# Redesigning a nanobody against a KTSC domain-containing protein

The target is a KTSC domain-containing protein from Bacillaceae.

Target sequence: MQFTTFHSEEWNLKTFHTIGYQKDSETLHVCLHGGSTLEVLGVTEQRLFEFILAPYKEQYLQNQLLPNHEVKVVQSKS

Starting nanobody, numbered sequentially along the chain: EVQLVESGGGLVQPGGSLRLSCAASGFPLSSYITAWYRQAPGKGRELVAGISQSGRLLYADSVKGRFTISRDNAKNTLYLQMNSLRPEDTAVYYCAAFYFSGYFSPLYEHWGQGTLVTVSS

A model of the two together, with the target as the first chain:
């Protein structure tokens, strides 16, 4: 699984800058700055398209993804 | 070497039309998620419209029915047809392209310099 980092300051990202997506399991991974990763289940390619385009990705995560998807919290391994 | 160049902005009266163009060089737009954003003075950037690699469309509610995004792969150019323009559409318009081919690829993002659209009587 590979991860993508948003580097542009126009995204106003505070809690994460890195995501990963697995198409075959429809799982979005959101890598939090604290070392935890959110695994957001049932994220279709359409939903990912909307997320990638969202100008306020923190708000999109909190308002559209977290309330509408099953979410698992995975801690970084040491 | 990679470049997005917007054009077609200008001054137009309310109810008028403009067509924005965004010419890409150094990469094929057909492989990218592409979009138009806008930013009015003193406001945050907002999504106007987007088109995916497969042709999926997304429009902001504020522009639905008035704006049409399209892409000409042969000319490697993204367009925004803006009809029924209103003063609140006044902003700098930016085109953007994002490459995300799945979980094995990094996200690339490219932005144009912007083109100003002013809607005023």
């Amino acid at each position: 699984m590979q991860f993508t980092t948003f580097h542009s300051e126009e995204w106003n990202l505070k809690t994460f800058h890195t995501i990963g997506y697995q198409k075959d399991s429809e799982t979005l991974h959101v890598c939090l700055h604290g070392g935890s990763t959110l695994e957001v289940l049932g994220v279709t390619e359409q939903r990912l398209f909307e997320f990638i385009l969202a100008p306020y990705k923190e708000q999109y995560l909190q308002n559209q993804l977290l309330p509408n998807h099953e979410v698992k919290v995975v801690q970084s391994k040491s | 070497e990679v470049q997005l160049v917007e054009s077609g902005g200008g001054l137009v009266q309310p109810g008028g039309s403009l067509r924005l163009s965004c010419a890409a060089s150094g990469f094929p737009l057909s492989s990218y998620i592409t979009a138009w954003y806008r930013q009015a003075p003193g406001k945050g950037r907002e999504l106007v419209a987007g088109i995916s690699q497969s042709g999926r469309l997304l429009y902001a509610d504020s522009v639905k029915g008035r704006f049409t995004i399209s892409r000409d792969n042969a000319k490697n150019t993204l367009y925004l047809q803006m009809n029924s323009l209103r003063p609140e559409d006044t902003a700098v318009y930016y085109c953007a392209a994002f490459y995300f081919s799945g979980y094995f690829s990094p996200l690339y993002e490219h932005w144009g310099q912007g083109t100003l659209v002013t809607v005023s009587s």

All structures and binding effects here are computed, not measured.

## 1. R56M

The predicted binding call for R56M is essentially no change. In the binder's CDR2, arginine hydrogen-bonds to target Q46 and rests against F49. Methionine gives up the bond but lies against target E45, Q46 and F49, apparently an even trade. The starting design remains the incumbent, the best design so far and the parent of the next mutant.

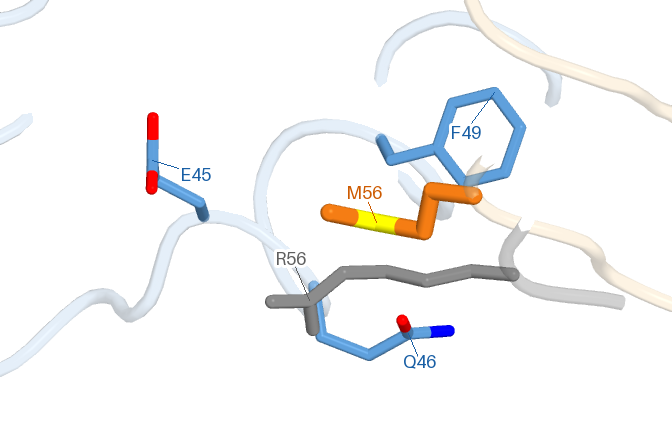
R56M beside target E45, Q46 and F49, with the old side chain gray, the new one orange and target residues blue. In every panel, a dashed line is a polar contact in that particular model; the text counts only contacts that most of the models share.

## 2. L29I/S101G/P106R

When L29I/S101G/P106R is introduced, the modelled complex is tighter. Binder position 29 in CDR1 has no lasting target contact either way. In CDR3, G101 now grazes target Q2 and F3, while R106 loses proline's faint touch on T4.

Their neighbors may matter more: binder Y99 gains a backbone hydrogen bond to target T4, and binder F100 reaches Q2 and F3. The loop seems to settle differently, though no single substitution can take the credit. All three carry forward.

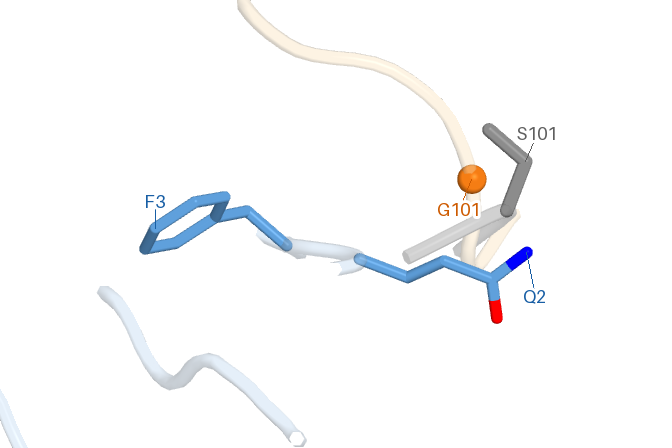
S101G near target Q2 and F3, with the old binder laid onto the new pose.

## 3. F100Y

In this binder, F100Y is predicted to impair binding. The CDR3 phenylalanine nestles among target Q2, F3, T4, I19, Y21, L48 and I52. Tyrosine keeps only T4 and I52, and binder Y99 loses its backbone bond. The added hydroxyl probably fits poorly in this largely nonpolar spot, and the incumbent stays.

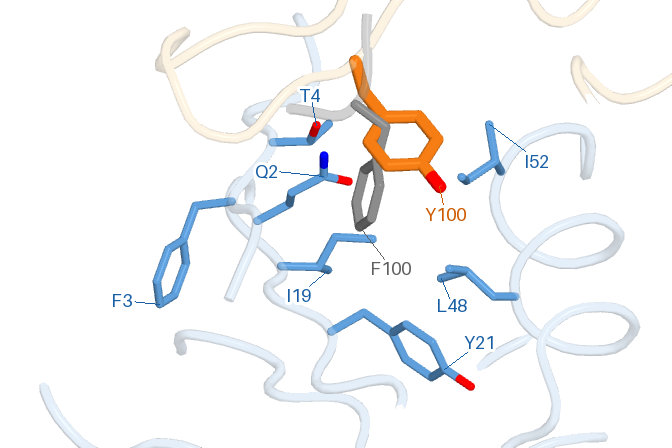
F100Y among target Q2, F3, T4, I19, Y21, L48 and I52.

## 4. Y99R/G101M

The computed call for Y99R/G101M is a gain. Binder R99 keeps the backbone bond to target T4, and M101 forms a backbone-to-backbone hydrogen bond with target F3. Binder Y108 also settles against target T4 and T5, and binder F98 against I52. CDR3 appears better aligned with the target's N-terminal strand, although this mutant alone cannot separate the substitutions. It becomes the incumbent.

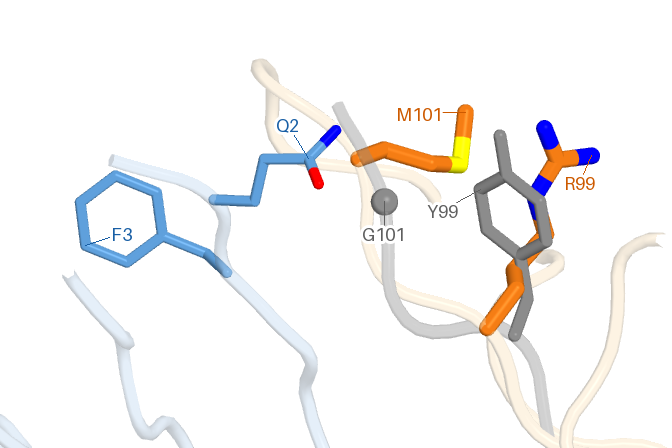
Y99R/G101M with target Q2 and F3.

## 5. R56M

When R56M is introduced into the new incumbent, the predicted complex is weaker. Methionine keeps arginine's contact with target F49 and adds E45. Elsewhere, however, binder R99 loses its bond to target T4, and binder Y37 and F98 part from W11 and I52, respectively. A substitution that is neutral in one background can be costly in another, so R56 stays.

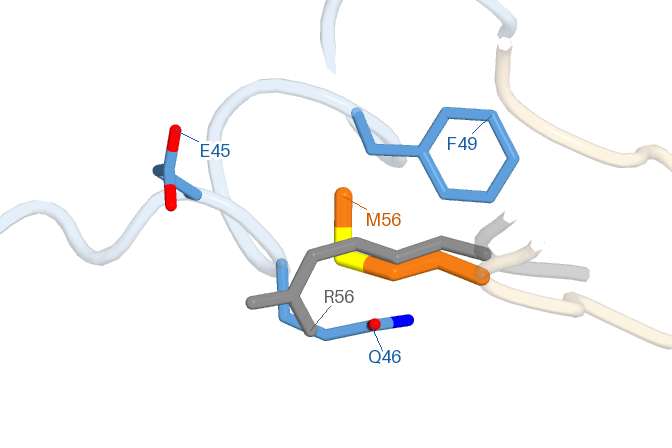
R56M alongside target E45, Q46 and F49.

## 6. L58T

L58T is expected to impair binding severely. This CDR2 leucine lies across F49 and E50 on the target's helix, while the shorter, more polar threonine reaches only F49. Binder framework residues Y37 and R45 also slip from target W11 and E10. Leucine's nonpolar reach may help seat the whole nanobody, and it is retained.

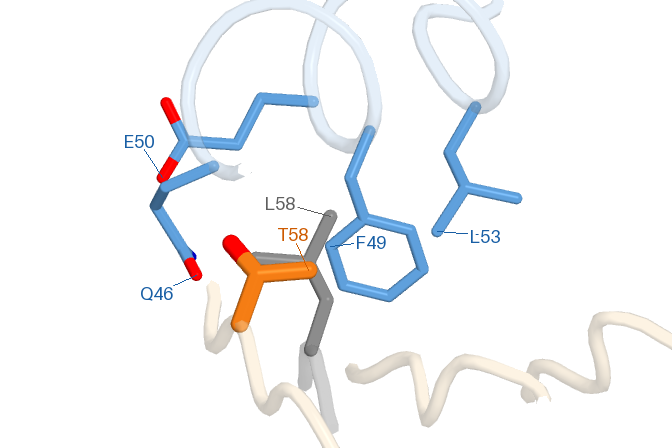
L58T with target Q46, F49, E50 and L53.

## 7. F100Y/M101H/Y108H

For F100Y/M101H/Y108H, the predicted call is a loss. Binder Y100 hydrogen-bonds to target E45 and keeps L48 and I52, but leaves the N-terminal strand. Binder H101 lacks the backbone bond to target F3, and H108 lets go of T4 and T5. Each position surrenders some hold on the strand, so the blame cannot be divided. None is kept.

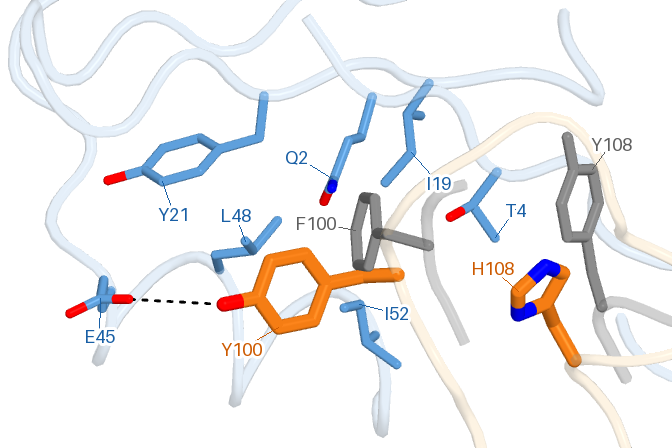
F100Y and Y108H with target Q2, T4, I19, Y21, E45, L48 and I52.

## 8. L57W/F104T/Y108I

With L57W/F104T/Y108I, the modelled complex is weaker. Binder position 57 only skims target Q46 and F49, before and after. Binder T104 trades phenylalanine's contact with target T18 for a backbone bond to F3, while I108 loses tyrosine's hold on target T4 and T5. Binder L107 gains a backbone bond to the strand as R99 loses its own. The new bonds apparently do not cover the losses, and the incumbent stands.

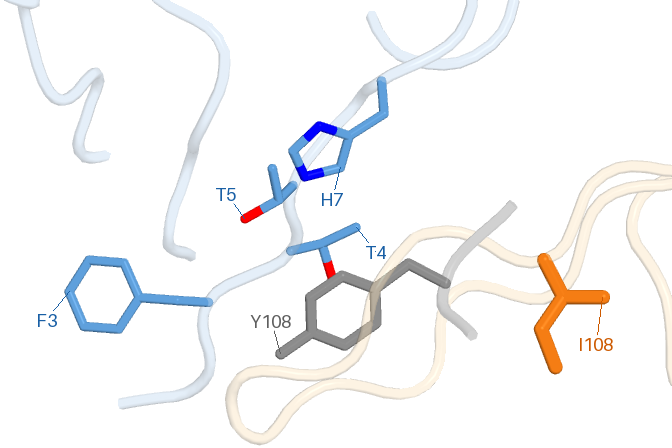
Y108I near target F3, T4, T5 and H7.

## 9. L58R/F100L

Introduced together, L58R/F100L sharply impairs predicted binding. Binder R58 still meets target F49 but exchanges E50 for L53, which binder A35 no longer touches. Binder L100 retains only target T4 and I52 from phenylalanine's broad footprint, and the R99 backbone bond disappears. With both helix and strand contacts disturbed, either substitution could be responsible. The pair is dropped.

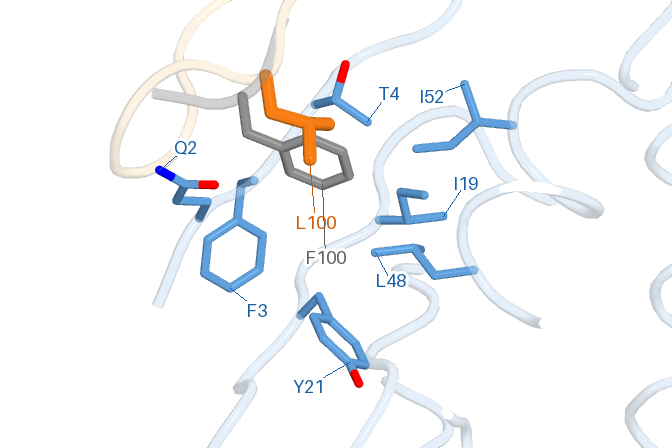
F100L amid target Q2, F3, T4, I19, Y21, L48 and I52.

## 10. F100N/E109Q

The computed binding call for F100N/E109Q is a loss. Binder N100 hydrogen-bonds to target T4 and the F3 backbone, but abandons nonpolar I19, L48 and I52. Later in CDR3, Q109 keeps target W11 and adds a bond to E10, yet loses glutamate's bonds to the H7 and S8 backbone. The new polar contacts seem poor compensation, and the incumbent is unchanged.

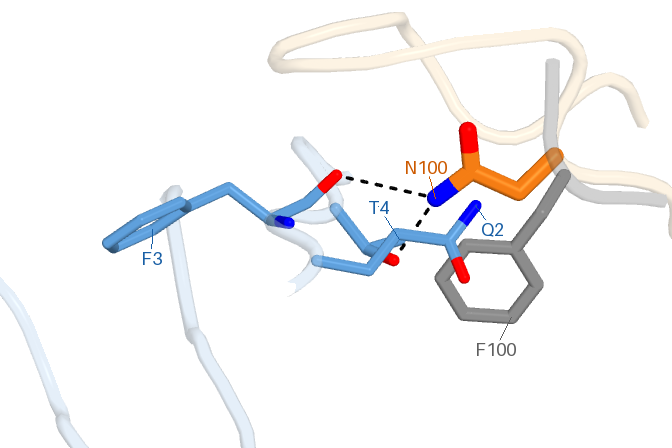
F100N by target Q2, F3 and T4, with the old binder laid onto the new pose.

## 11. F100L

When F100L is introduced alone, the predicted complex is tighter. Leucine stays against target Q2, F3 and T4 while giving up I19, L48 and I52. That smaller footprint does not explain the gain, though a compact nonpolar side chain may sit more comfortably beside the strand. This mutant becomes the incumbent, and it points to L58R as the liability in mutant 9, at least alongside L100.

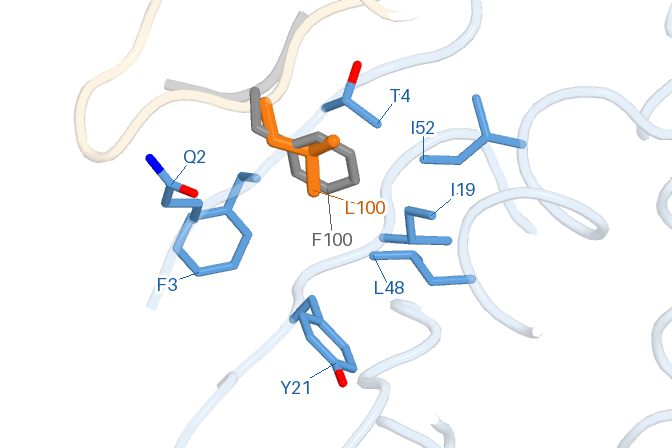
F100L with target Q2, F3, T4, I19, Y21, L48 and I52.

## 12. I33V/L57Y/R99Q

In this binder, I33V/L57Y/R99Q is predicted to impair binding greatly. In CDR1, the shorter V33 keeps target F49 and L53 but falls short of I52. Binder Y57 remains peripheral, like the leucine it replaces, and Q99 merely brushes target T4 where arginine made a backbone bond. The damage could come from the helix side, the strand side or both. All three are discarded.

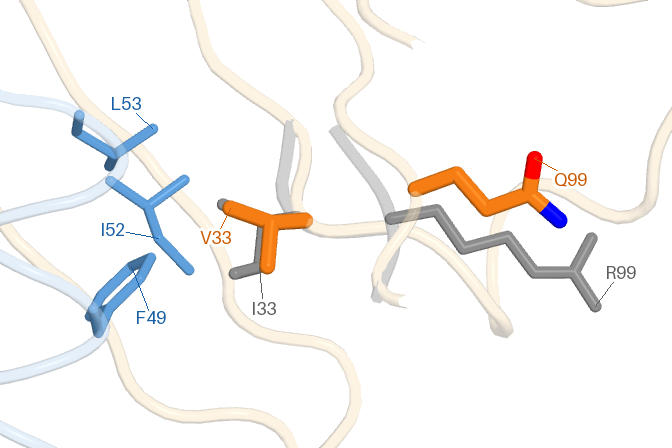
I33V and R99Q with target F49, I52 and L53.

## 13. Y108Q

The predicted call for Y108Q is a large loss. The binder's tyrosine lies along target F3, T4 and T5, whereas glutamine finds no stable partner. Binder R99 also loses its bond to T4, and L100 comes away from target Q2 and F3. The ring plausibly braces CDR3 in a way a flexible polar side chain cannot. Y108 stays.

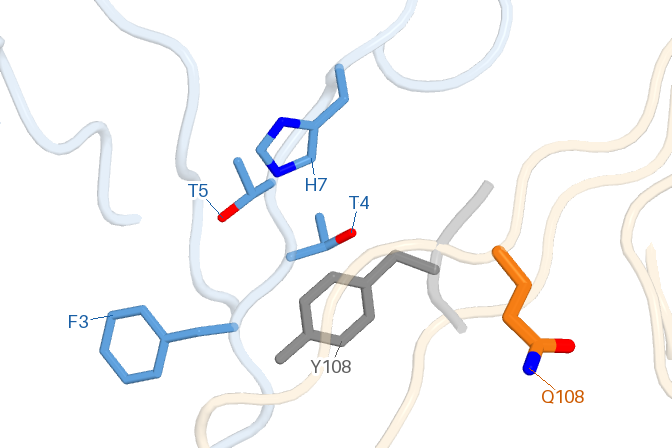
Y108Q beside target F3, T4, T5 and H7.

## 14. M101G

With M101G, the computed complex is tighter. Glycine keeps the backbone bond to target F3, so methionine's side chain is not needed for it. Binder L107 now pairs its backbone with target T5, binder F98 reaches F6 and binder Y103 meets F3, while Y108 leaves target F3 and T4 and rests on H7. Glycine's flexibility may let the loop follow the strand more closely.

This mutant takes over as incumbent. It differs from mutant 2 only by Y99R, which credits the arginine with a predicted gain.

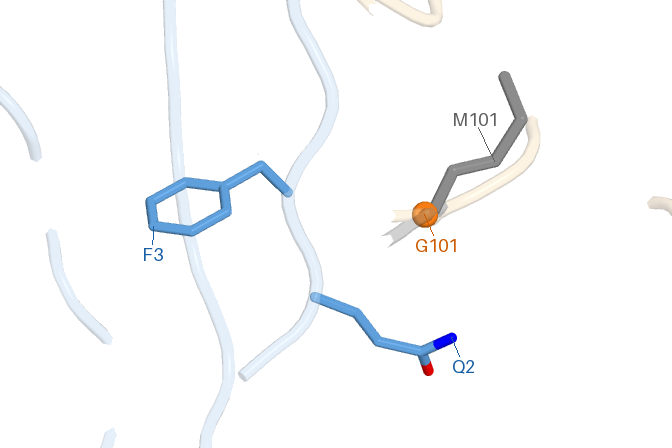
M101G next to target Q2 and F3.

## 15. S52E/G101N/Y108M

S52E/G101N/Y108M strongly impairs modelled binding. In CDR2, E52 touches target F49 just as serine does. In CDR3, N101 loses the backbone bond to target F3 and only grazes Q2, while M108 loses target H7. Binder F98 also parts from target F6 and I52. The contacts cast suspicion on the CDR3 substitutions without isolating either, and the incumbent holds.

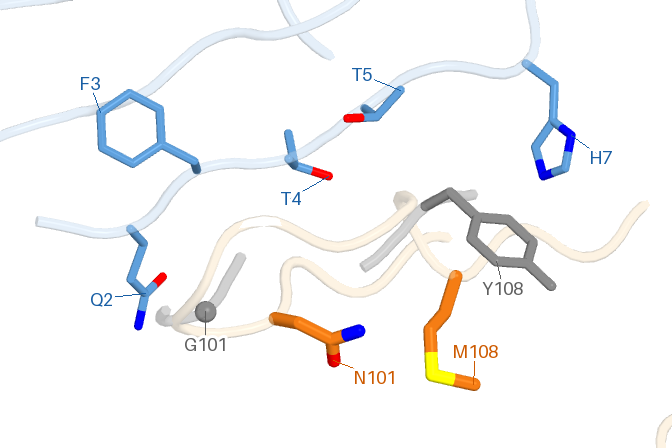
G101N and Y108M with target Q2, F3, T4, T5 and H7.

## 16. G101T

For G101T, the computed call is a large loss. The backbone bond to target F3 survives, but binder F98 loses target F6 and binder Y108 loses H7. These modest changes do not fully explain the drop. Threonine branches close to the backbone and may strain a loop shape that glycine allows and unbranched methionine tolerates. G101 remains.

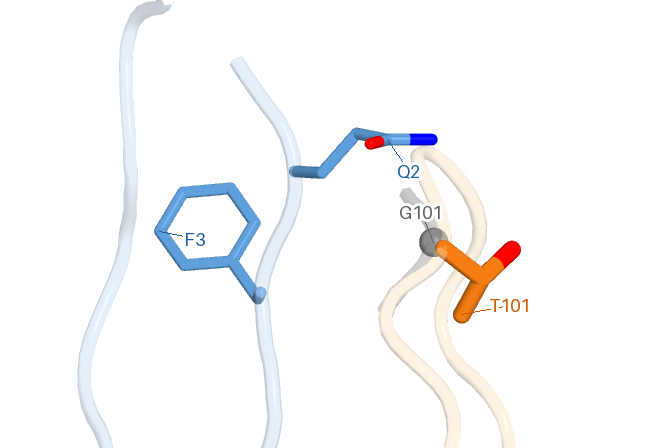
G101T near target Q2 and F3.

## 17. R99D

When R99D is introduced, the predicted complex is much weaker. Aspartate loses the backbone bond to target T4, binder G101 loses its bond to target F3, and binder F98 and L100 release F6 and Q2. Since position 99 bonds through its backbone, the side chain probably acts indirectly, through loop shape or charge. Arginine and tyrosine can support that bond, while the glutamine and aspartate mutants lack it. R99 is kept.

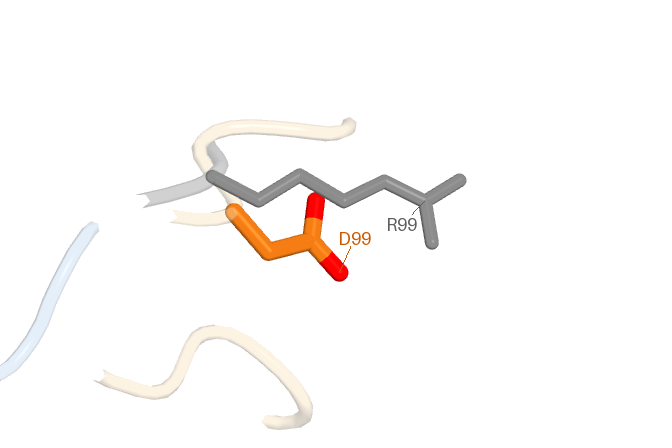
R99D, with no target residue close enough to be drawn.

## What this target wants from a binder

The best design is mutant 14, which carries L29I/Y99R/F100L/S101G/P106R relative to the start. It is predicted to bind far better than the starting nanobody, and its interface is modelled with confidence.

Final sequence: EVQLVESGGGLVQPGGSLRLSCAASGFPISSYITAWYRQAPGKGRELVAGISQSGRLLYADSVKGRFTISRDNAKNTLYLQMNSLRPEDTAVYYCAAFRLGGYFSRLYEHWGQGTLVTVSS

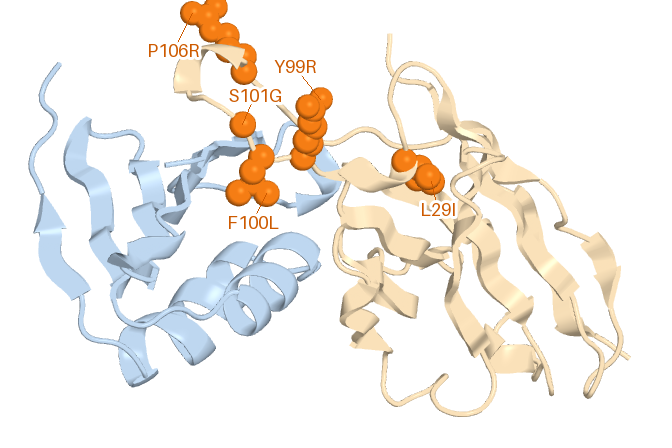
The final complex, with the target pale blue, the binder pale orange and side chains that differ from the start as orange spheres.

The predictions favor a largely nonpolar cover for F49, I52 and L53 on the target's helix, supplied by binder I33, A35, L47, L58 and F98. Leucine is preferred over threonine or arginine at 58, and arginine is the safer choice at neighboring 56. Target W11 is surrounded by binder Y37, F98, W111 and E109, whose carboxylate also suits the backbone of target H7 and S8. Apart from 56 and 58, none of these positions is tested alone.

Along the target's N-terminal strand, the predictions favor backbone hydrogen bonds from binder R99, G101 and L107 to target T4, F3 and T5. The side chains that best support this arrangement are arginine at 99, nonpolar leucine at 100, glycine at 101 and tyrosine at 108. The ones to avoid are aspartate at 99, polar groups at 100, threonine at 101 and glutamine at 108, where other replacements for tyrosine also appear only in losing mutants. Above all, the models favor side chains that let CDR3 lie along the strand while the helix stays covered.